The starting design was an antibody Fv, a paired heavy and light variable domain, directed at a HIT domain-containing protein from Gammaproteobacteria.

Target sequence: MFLLDERLNNDSIIVGDFPLCRLLLKNDKNYPWFILVPRREGVTEIFNLSSEDQQQLLVEMSVFSELLKTLFKADKMNIGALGNMVSQLHIHVIARVKTDVTWPQSVWDKLPAKPYANHEIEVIKEQLKSVMPTDFLFK

Starting design: VH: EVQLVESGGGLVQPGGSLRLSCAASGFSSYFRGLHWVRQAPGKGLEWVASISIDDGKTSYADSVKGRFTISADTSKNTAYLQMNSLRAEDTAVYYCARIYFFALDYWGQGTLVTVSS VL: DIQMTQSPSSLSASVGDRVTITCRASQSIPIIVAWYQQKPGKAPKLLIYSSSRLQSGVPSRFSGSRSGTDFTLTISSLQPEDFATYYCQQDPNGRLTFGQGTKVEIK

Computed backbone of the complex, before any changes:
Amino acid sequence: MFLLDERLNNDSIIVGDFPLCRLLLKNDKNYPWFILVPRREGVTEIFNLSSEDQQQLLVEMSVFSELLKTLFKADKMNIGALGNMVSQLHIHVIARVKTDVTWPQSVWDKLPAKPYANHEIEVIKEQLKSVMPTDFLFK
Amino acid sequence: EVQLVESGGGLVQPGGSLRLSCAASGFSSYFRGLHWVRQAPGKGLEWVASISIDDGKTSYADSVKGRFTISADTSKNTAYLQMNSLRAEDTAVYYCARIYFFALDYWGQGTLVTVSS
Amino acid sequence: DIQMTQSPSSLSASVGDRVTITCRASQSIPIIVAWYQQKPGKAPKLLIYSSSRLQSGVPSRFSGSRSGTDFTLTISSLQPEDFATYYCQQDPNGRLTFGQGTKVEIK
Repeated sequence: MFLLDERLNNDSIIVGDFPLCRLLLKNDKNYPWFILVPRREGVTEIFNLSSEDQQQLLVEMSVFSELLKTLFKADKMNIGALGNMVSQLHIHVIARVKTDVTWPQSVWDKLPAKPYANHEIEVIKEQLKSVMPTDFLFK
Repeated sequence: EVQLVESGGGLVQPGGSLRLSCAASGFSSYFRGLHWVRQAPGKGLEWVASISIDDGKTSYADSVKGRFTISADTSKNTAYLQMNSLRAEDTAVYYCARIYFFALDYWGQGTLVTVSS
Repeated sequence: DIQMTQSPSSLSASVGDRVTITCRASQSIPIIVAWYQQKPGKAPKLLIYSSSRLQSGVPSRFSGSRSGTDFTLTISSLQPEDFATYYCQQDPNGRLTFGQGTKVEIK
């Protein structure tokens, strides 16, 4: 039974589900910062996934990253997995622009999170609805 | 191996009804939904309807809304298209297809529906 | 709804030719296009998804690209088995829309 880690749940807004991954919006409006969490029990590393799931994860990461680059007019996409605090496997997908507050540095441990207001979250969700496929389930 | 097999096509008079079936097998955990797509003789592809396997949400093309109903029986791995009040312009080969990540990656062989007196 | 205008409606070509088929979206929004091949009496077969990504088992002579609202399918060197009808498809707002089709015929 898949359960989302409490820290991920508390620090993020649930957007919906791809066929494998749950999509989260990290509650930090300094960046368009999303997180993909494979919905598999007990998975902490990419190599814990089956071969089929590893391929599925890559497709979901790649296609979603391309959508975000277009939607947010990003200069670069940053993708990473850092599990030292939260061991549940989760993949960050972050749209970066040359004018964002920490360019060209990584986003890790640079600034305190700047929460979204509720109306800002709804704007992002509406933007995503205009581009997401029918096999993405909004939650 | 993923397979989709349509059945239930045939000849029907205008105003009549038919029920199409799409039997699915070999699907992985990534299976999310089914679409019906039709093709009139000598014409292009036209999307008809969709159903989400997860929540049962349905959607319909304007040309069939109110006349056609898509449904699914997950215990039988089968989707259905109930077609009522059929018209001559509904004559087509009807395909069922799997939606997978923005595209229809597996298609059935199609079943012919002919609406004629 | 976003409409997809596919061109040309047909073309004649010889084996070895470079063939280009275009779909134009009616609006400039981030959309994803798939391309399908259909032979007479057969179901369509997915060639390209996500505008430029080859489906498993599709020969590398097929490629897809995007420039603004124009989406292009290219066959770099046409083979005898490539004579078929090609369709583009998009899925914005949860509704699928197909182009009108392009028939590729032997010259």

All structures and binding effects described here were computed and would need confirming by experiment. Residues are numbered sequentially along each chain, not by an antibody convention. H: and L: mark the binder's heavy and light chains, and target residues carry no prefix.

The design sat against a helical face of the target and the loops beside it. From CDR-H3, H:Phe101 lay against Phe18, Pro19, Val59, Glu60 and Val63, and H:Phe102 against Val63, Leu67, Met132 and Pro133. Around this largely nonpolar center, H:Tyr30 reached Glu52 and Asp53, H:Arg32 hydrogen-bonded to the target backbone, L:Asp91 held Thr134, and L:Arg53 formed a salt bridge with Glu66. Each trial was compared with the best design so far, called the parent.

## Trial 1: H:F101Y and L:N93M

Besides packing at the center, H:Phe101 made a backbone hydrogen bond to Asp135, while L:Asn93 only brushed Lys129 and Ser130. Following H:F101Y and L:N93M, the complex showed greatly impaired predicted binding. The variant could not be placed reliably, so its contacts offered no explanation. An added hydroxyl may have suited the nonpolar patch poorly, but the replacements were not tested separately.

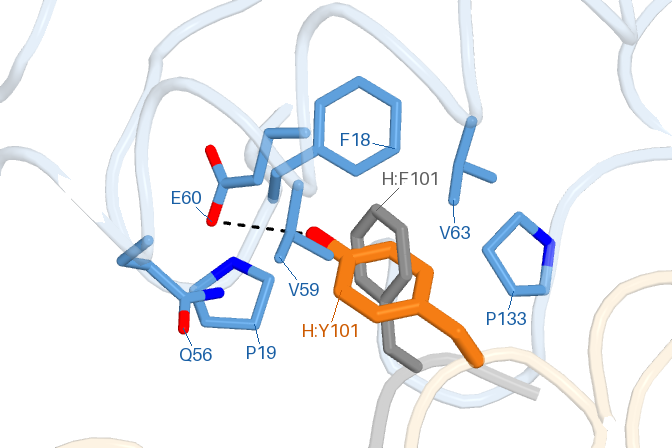
H:F101Y is shown near Phe18, Pro19, Val59 and Val63, with the old side chain gray, the new one orange and target residues blue. Dashes in these pictures mark polar contacts in a single prediction; a bond that most other predictions lack is treated as absent in the text.

## Trial 2: H:F102W and L:P92S

H:Phe102 rested on Val63, Leu67, Met132 and Pro133, and L:Pro92 grazed Ser130. The variant with H:F102W and L:P92S was predicted to be a stronger binder and became the parent. H:Trp102 kept that packing and added a hydrogen bond to the Val131 backbone. L:Ser92 still only grazed Ser130, and L:Asp91 gained packing on Thr134. An indole offers both a broad nonpolar face and an NH donor, which plausibly suited this site, although the serine may also have contributed.

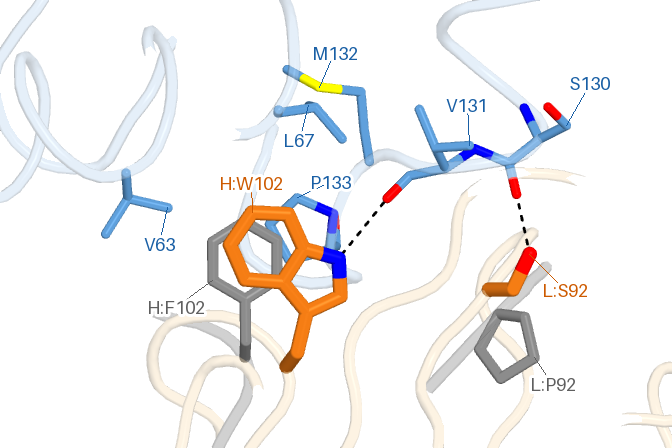
H:F102W and L:P92S are shown with Val63, Leu67 and Ser130 through Pro133.

## Trial 3: H:Y100S and L:I29V

H:Tyr100 packed against Gln56 and hydrogen-bonded to it, whereas L:Ile29 made marginal contact with Ser130. In the prediction, H:Y100S with L:I29V disfavored complex formation. H:Ser100 only skimmed Asp135, and L:Val29 had no lasting contact. The neighboring rings also changed partners, with H:Phe101 losing Phe18 and Glu60 and H:Trp102 losing Leu67, though they picked up Gln56 and Phe18, respectively. The tyrosine's bulk may have helped to seat the whole loop.

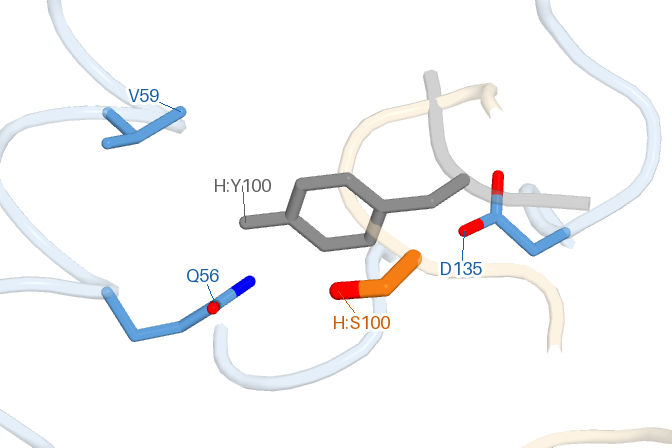
H:Y100S is shown with Gln56, Val59 and Asp135.

## Trial 4: H:Y30P and L:D91Y

H:Tyr30 packed on Pro19, Leu20, Glu52 and Gln56 and hydrogen-bonded to Glu52 and Asp53. L:Asp91 packed on Pro133 and Thr134 and bonded to the threonine's backbone and side chain. H:Y30P with L:D91Y made predicted binding much weaker. H:Pro30 made no stable contact. L:Tyr91 lay on Met132 and Pro133 and kept the backbone bond, but lost the one to the Thr134 side chain. A bulky ring was perhaps a poor substitute for a compact carboxylate there, though the loss could not be assigned to either replacement.

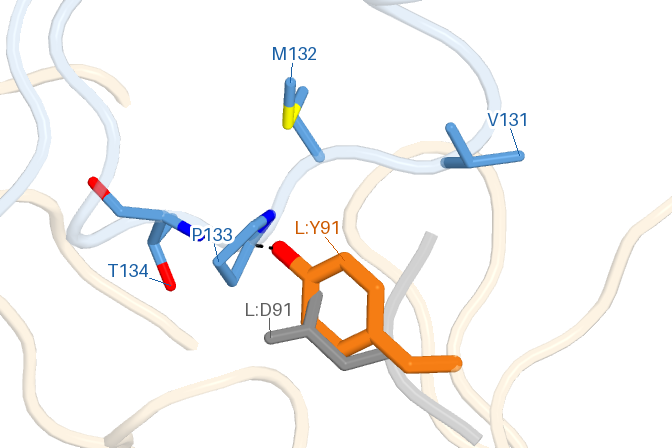
L:D91Y is shown with Val131, Met132, Pro133 and Thr134.

## Trial 5: H:Y30P and H:D54Y

H:Y30P again replaced the tyrosine beside Glu52 and Asp53, this time with H:D54Y, at an aspartate that scarcely reached Leu137. Following these replacements, the modelled complex showed severely impaired binding. H:Tyr54 packed on Leu137, but H:Pro30 was out of contact and L:Asp91 lost its packing on Thr134. Neither the new ring nor a new backbone bond from L:Asn93 to Met132 appeared to compensate in this setting.

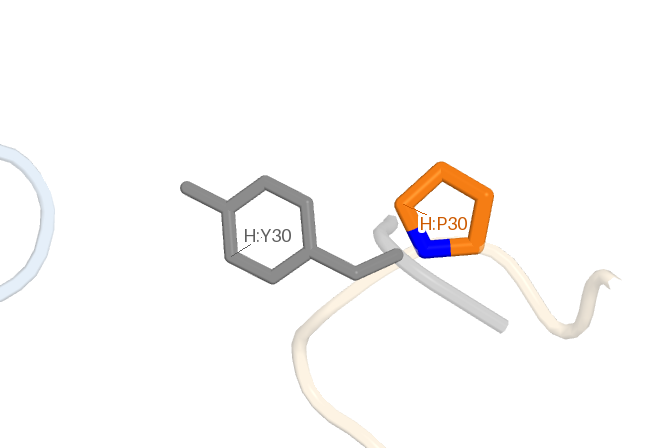
H:Y30P is shown with the old binder laid onto the new pose and no target residue close enough to draw.

## Trial 6: H:H35Y, H:Y100T and L:S50P

H:His35 hydrogen-bonded to Thr134, H:Tyr100 engaged Gln56, and L:Ser50 lay at the fringe of Val63 and Glu66. The triple variant was a weaker predicted binder than the parent. H:Tyr35 bonded to and packed on Thr134, and L:Pro50 packed on Val63, but H:Thr100 merely grazed Asp135. L:Arg53 lost its bonds to Ser62 and Glu66, and L:Asp91 its bond to the Thr134 backbone. The added packing may have come at the expense of neighboring polar interactions.

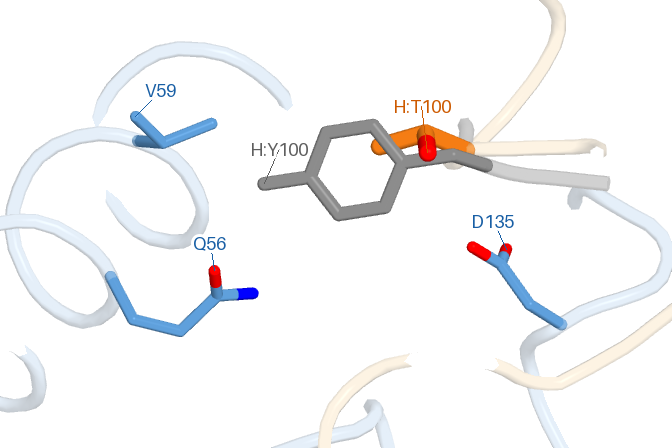
H:Y100T is shown with Gln56, Val59 and Asp135.

## Trial 7: H:D55F and H:W102V

H:Asp55 rested on Leu137, and H:Trp102 spanned the site from Val63 to Pro133 while bonding to Val131. H:D55F with H:W102V was computed to disfavor complex formation strongly. H:Phe55 still packed on Leu137, but H:Val102 reached only Pro133, and H:Tyr30 lost its bonds to the target backbone. Valine was probably too small to bridge the helix and loop, and it has no side-chain donor for Val131.

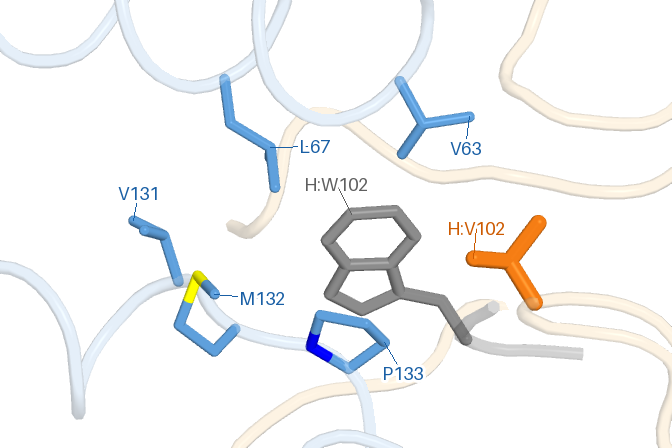
H:W102V is shown with Val63, Leu67, Val131, Met132 and Pro133.

## Trial 8: H:F101Y and L:D91S

H:Phe101 packed on Phe18, Pro19, Val59 and Glu60, and L:Asp91 gripped Thr134. H:F101Y with L:D91S made computed binding weaker. H:Tyr101 kept its backbone bond to Asp135 and gained a hydrogen bond to Gln56, but no longer packed on Phe18 or Glu60. L:Ser91 had no persistent contact. The hydroxyl may have drawn the ring toward a polar partner, while serine seemed too short to reach Thr134.

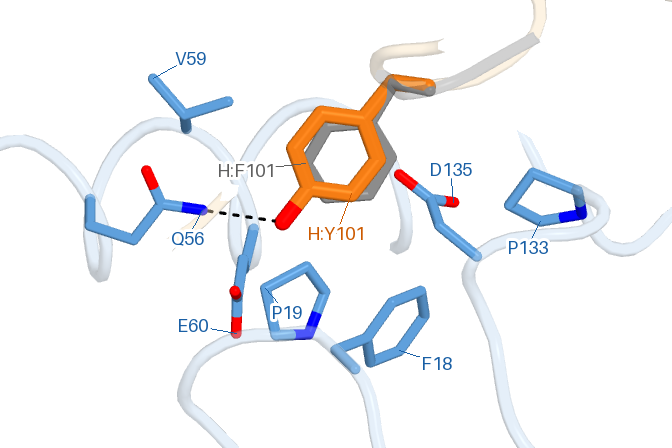
H:F101Y is shown with Phe18, Pro19, Gln56, Val59 and Glu60.

## Trial 9: H:Y100L and L:S92F

H:Tyr100 lay against Gln56, and L:Ser92 at the edge of Ser130. Following H:Y100L and L:S92F, predicted binding was sharply impaired. H:Leu100 packed on Pro19 instead of Gln56. L:Phe92 gained no contact for its extra bulk, and the adjacent L:Asp91 lost its bond to the Thr134 backbone. Leucine may have been a poor stand-in for the flat ring, or the phenylalanine may have disturbed CDR-L3.

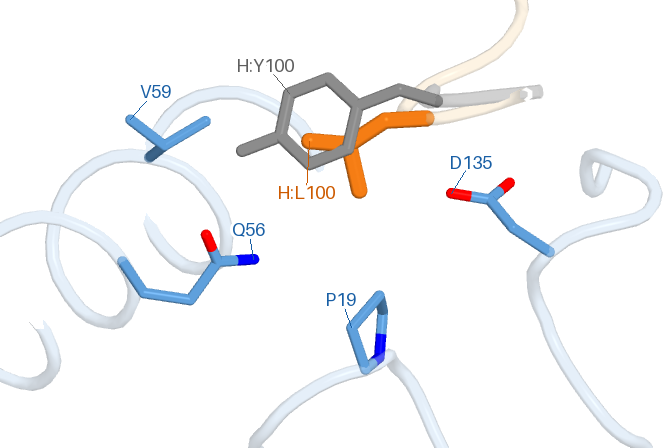
H:Y100L is shown with Pro19, Gln56, Val59 and Asp135.

## Trial 10: H:R32N and H:K57V

H:Arg32 bonded to the Phe18 backbone and packed on Pro19 and Asp135, despite the like charge of Arg39 nearby. H:Lys57 had no regular target contact. Set against the parent, the H:R32N and H:K57V variant was predicted to be a weaker binder. H:Asn32 bonded only to the Asp135 backbone, and H:Val57 stayed clear of the target. Arginine's reach between the two target loops apparently mattered more than relief from repulsion.

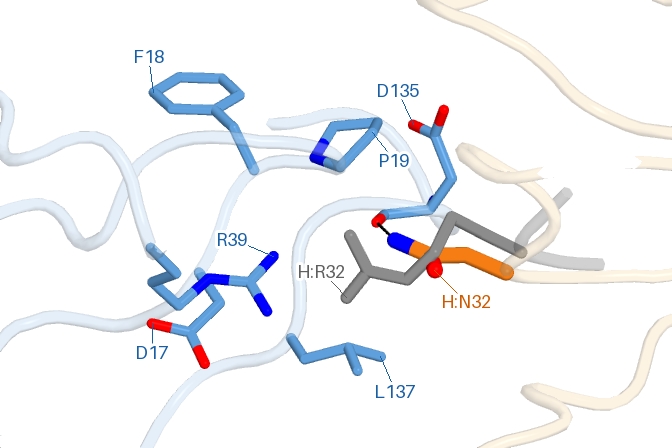
H:R32N is shown with Phe18, Pro19, Arg39 and Asp135.

## Trial 11: H:R32K and L:D91P

H:Arg32 hydrogen-bonded to the Phe18 backbone, and L:Asp91 to Thr134. According to the prediction, H:R32K with L:D91P heavily disfavored complex formation. H:Lys32 packed on Pro19 and remained near Arg39 without the hydrogen bond, L:Pro91 lost contact, and H:Tyr30 lost its backbone partners. Lysine retained the potential repulsion without arginine's broad array of donors, which suggested that positive charge alone was insufficient, although the proline could also account for the loss.

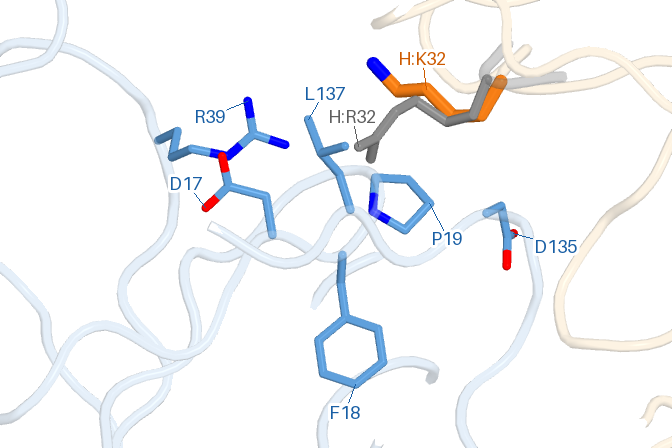
H:R32K is shown with Asp17, Phe18, Pro19, Arg39 and Asp135.

## Trial 12: H:S28T, H:Y30L and L:G94S

H:Ser28 brushed Glu52, H:Tyr30 made its packing and polar contacts around Glu52 and Asp53, and L:Gly94 brushed Thr134. Together the replacements made modelled binding weaker. H:Thr28 had no stable contact, H:Leu30 packed only on Gln56, and L:Ser94 lightly touched Met132 and Thr134. The tyrosine's contacts were perhaps given up with nothing gained in return, though replacing a glycine can also strain a loop.

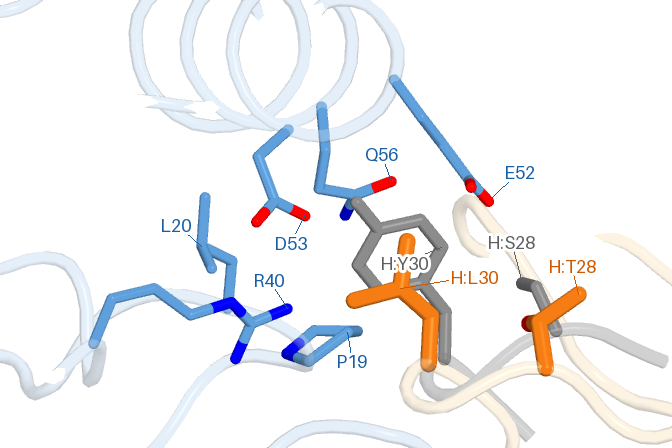
H:Y30L and H:S28T are shown with Pro19, Leu20, Glu52, Asp53 and Gln56.

## Trial 13: H:Y100N and L:D91E

The old residues, H:Tyr100 and L:Asp91, hydrogen-bonded to Gln56 and Thr134, respectively. Following H:Y100N and L:D91E, the complex showed impaired computed binding. L:Glu91 preserved the bonding to Thr134 but lost the packing on Pro133, and H:Asn100 only skimmed Pro19, Gln56 and Asp135. H:Tyr30 again lost its backbone partners. A carboxylate evidently could still engage Thr134, so the cost may have come from its extra length or from the missing aromatic ring.

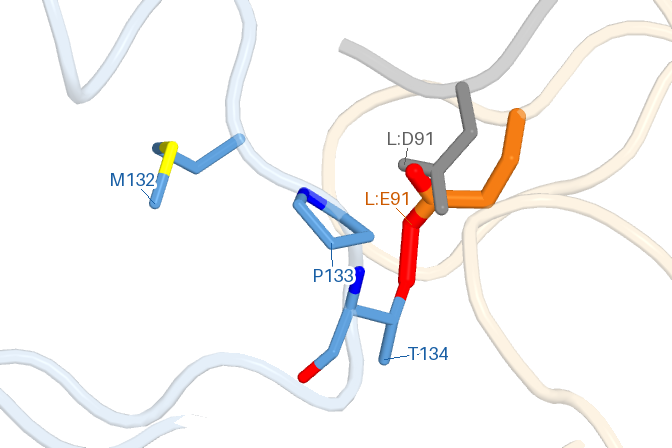
L:D91E is shown with Met132, Pro133 and Thr134.

## Trial 14: H:H35N, L:R53K and L:G94P

H:His35 bonded to Thr134, which L:Gly94 grazed. L:Arg53 bonded to Ser62, packed on Ser62 and Val63, and paired with Glu66. The triple variant was expected to bind more weakly than the parent. H:Asn35 lost contact, L:Lys53 kept only the salt bridge, and L:Pro94 remained marginal. L:Asn93 gained backbone partners in Met132 and Pro133, but these seemingly did not offset the losses at Thr134 and along the helix.

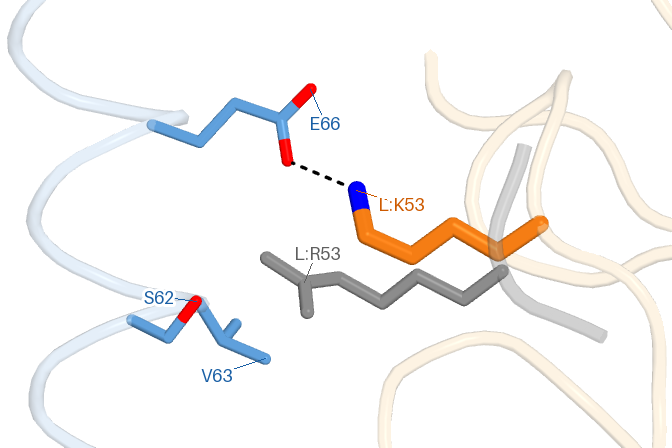
L:R53K is shown with Ser62, Val63 and Glu66.

## Trial 15: L:I29V and L:L96V

L:Ile29 and L:Leu96 made only glancing contact, with Ser130 and Thr134, respectively. L:I29V with L:L96V was predicted to favor complex formation strongly, and both passed into the new parent. Neither valine touched the target consistently. L:Ser92 now packed on Val131, while L:Asp91 came near the like-charged Asp135. These contacts did not readily explain so large a gain. The smaller side chains may have let the light-chain loops settle differently.

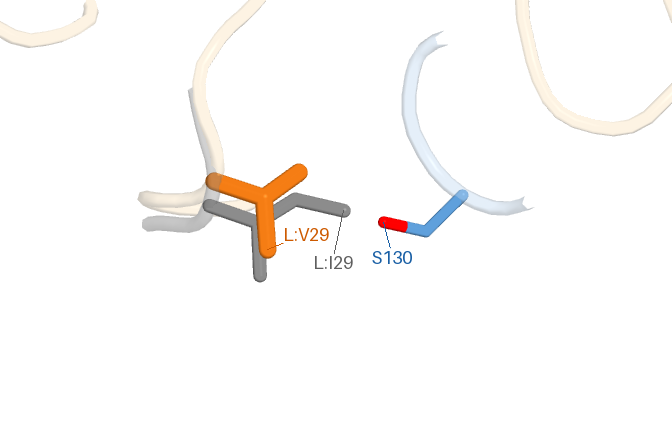
L:I29V is shown with Ser130.

## Trial 16: H:S28T, H:Y30P and H:I99G

H:Ser28 brushed Glu52, and H:Ile99 packed on Asp135. In this parent, H:Tyr30 packed on Pro19, Glu52 and Gln56 and bonded to Asp53. The three replacements made predicted binding stronger and were kept. H:Thr28 and H:Pro30 had no stable contact, and H:Gly99 only grazed Asp135. However, H:Arg32 gained a salt bridge to Asp135 and packing on Leu137, which H:Asp55 no longer packed on, and H:Tyr100 moved from Gln56 to Pro19. Removing the isoleucine may have opened the arginine's path to Asp135. Proline at H:30 had accompanied large predicted losses in trials 4 and 5, so its effect seemed to depend on the surrounding sequence.

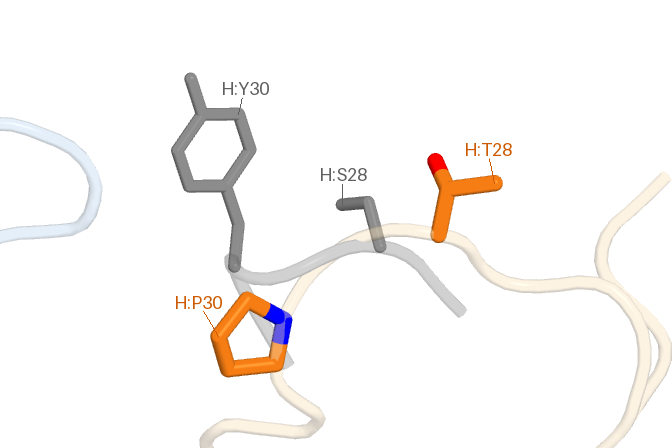
H:Y30P and H:S28T are shown with the old binder laid onto the new pose and no target residue near enough to draw.

## What the predictions favored

The design from trial 16 was the best overall, with a confidently modelled interface and far better predicted binding than the start. It carried H:S28T, H:Y30P, H:I99G, H:F102W, L:I29V, L:P92S and L:L96V.

Final design: VH: EVQLVESGGGLVQPGGSLRLSCAASGFTSPFRGLHWVRQAPGKGLEWVASISIDDGKTSYADSVKGRFTISADTSKNTAYLQMNSLRAEDTAVYYCARGYFWALDYWGQGTLVTVSS VL: DIQMTQSPSSLSASVGDRVTITCRASQSVPIIVAWYQQKPGKAPKLLIYSSSRLQSGVPSRFSGSRSGTDFTLTISSLQPEDFATYYCQQDSNGRVTFGQGTKVEIK

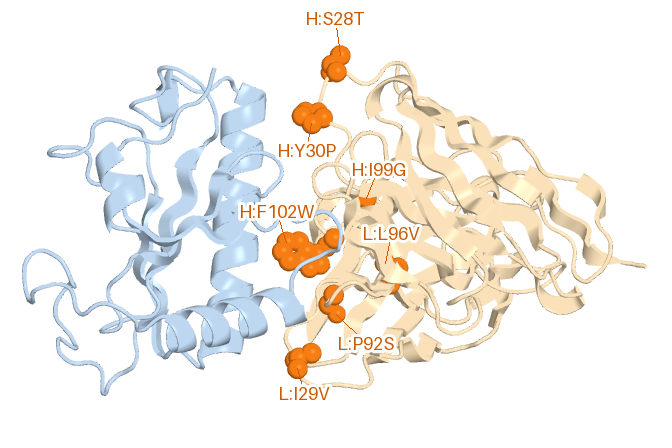
The final complex is shown with the target pale blue, the binder pale orange and side chains that differ from the start as orange spheres.

Because replacements always came in groups, the preferences at single positions remained inferences. The predictions favored an aromatic center: phenylalanine at H:101 over Phe18, Pro19, Val59 and Val63, and tryptophan at H:102 across Val63, Leu67, Met132 and Pro133, with a donor for the Val131 backbone. They also favored tyrosine at H:100, although its bond to Gln56 proved dispensable.

Around that center, they favored polar side chains of the appropriate reach: arginine at H:32 for Asp135 and the backbone of Asp17 and Phe18, aspartate at L:91 and histidine at H:35 for Thr134, and arginine at L:53 for Ser62. Smaller residues at H:99, L:29 and L:96 accompanied predicted gains, and the contacts of H:Tyr30 could be given up in that setting.

The changes to avoid, on these predictions, were shrinking H:100 or H:102, adding a hydroxyl at H:101, replacing L:Asp91, and exchanging either H:Arg32 or L:Arg53 for lysine on the strength of charge alone.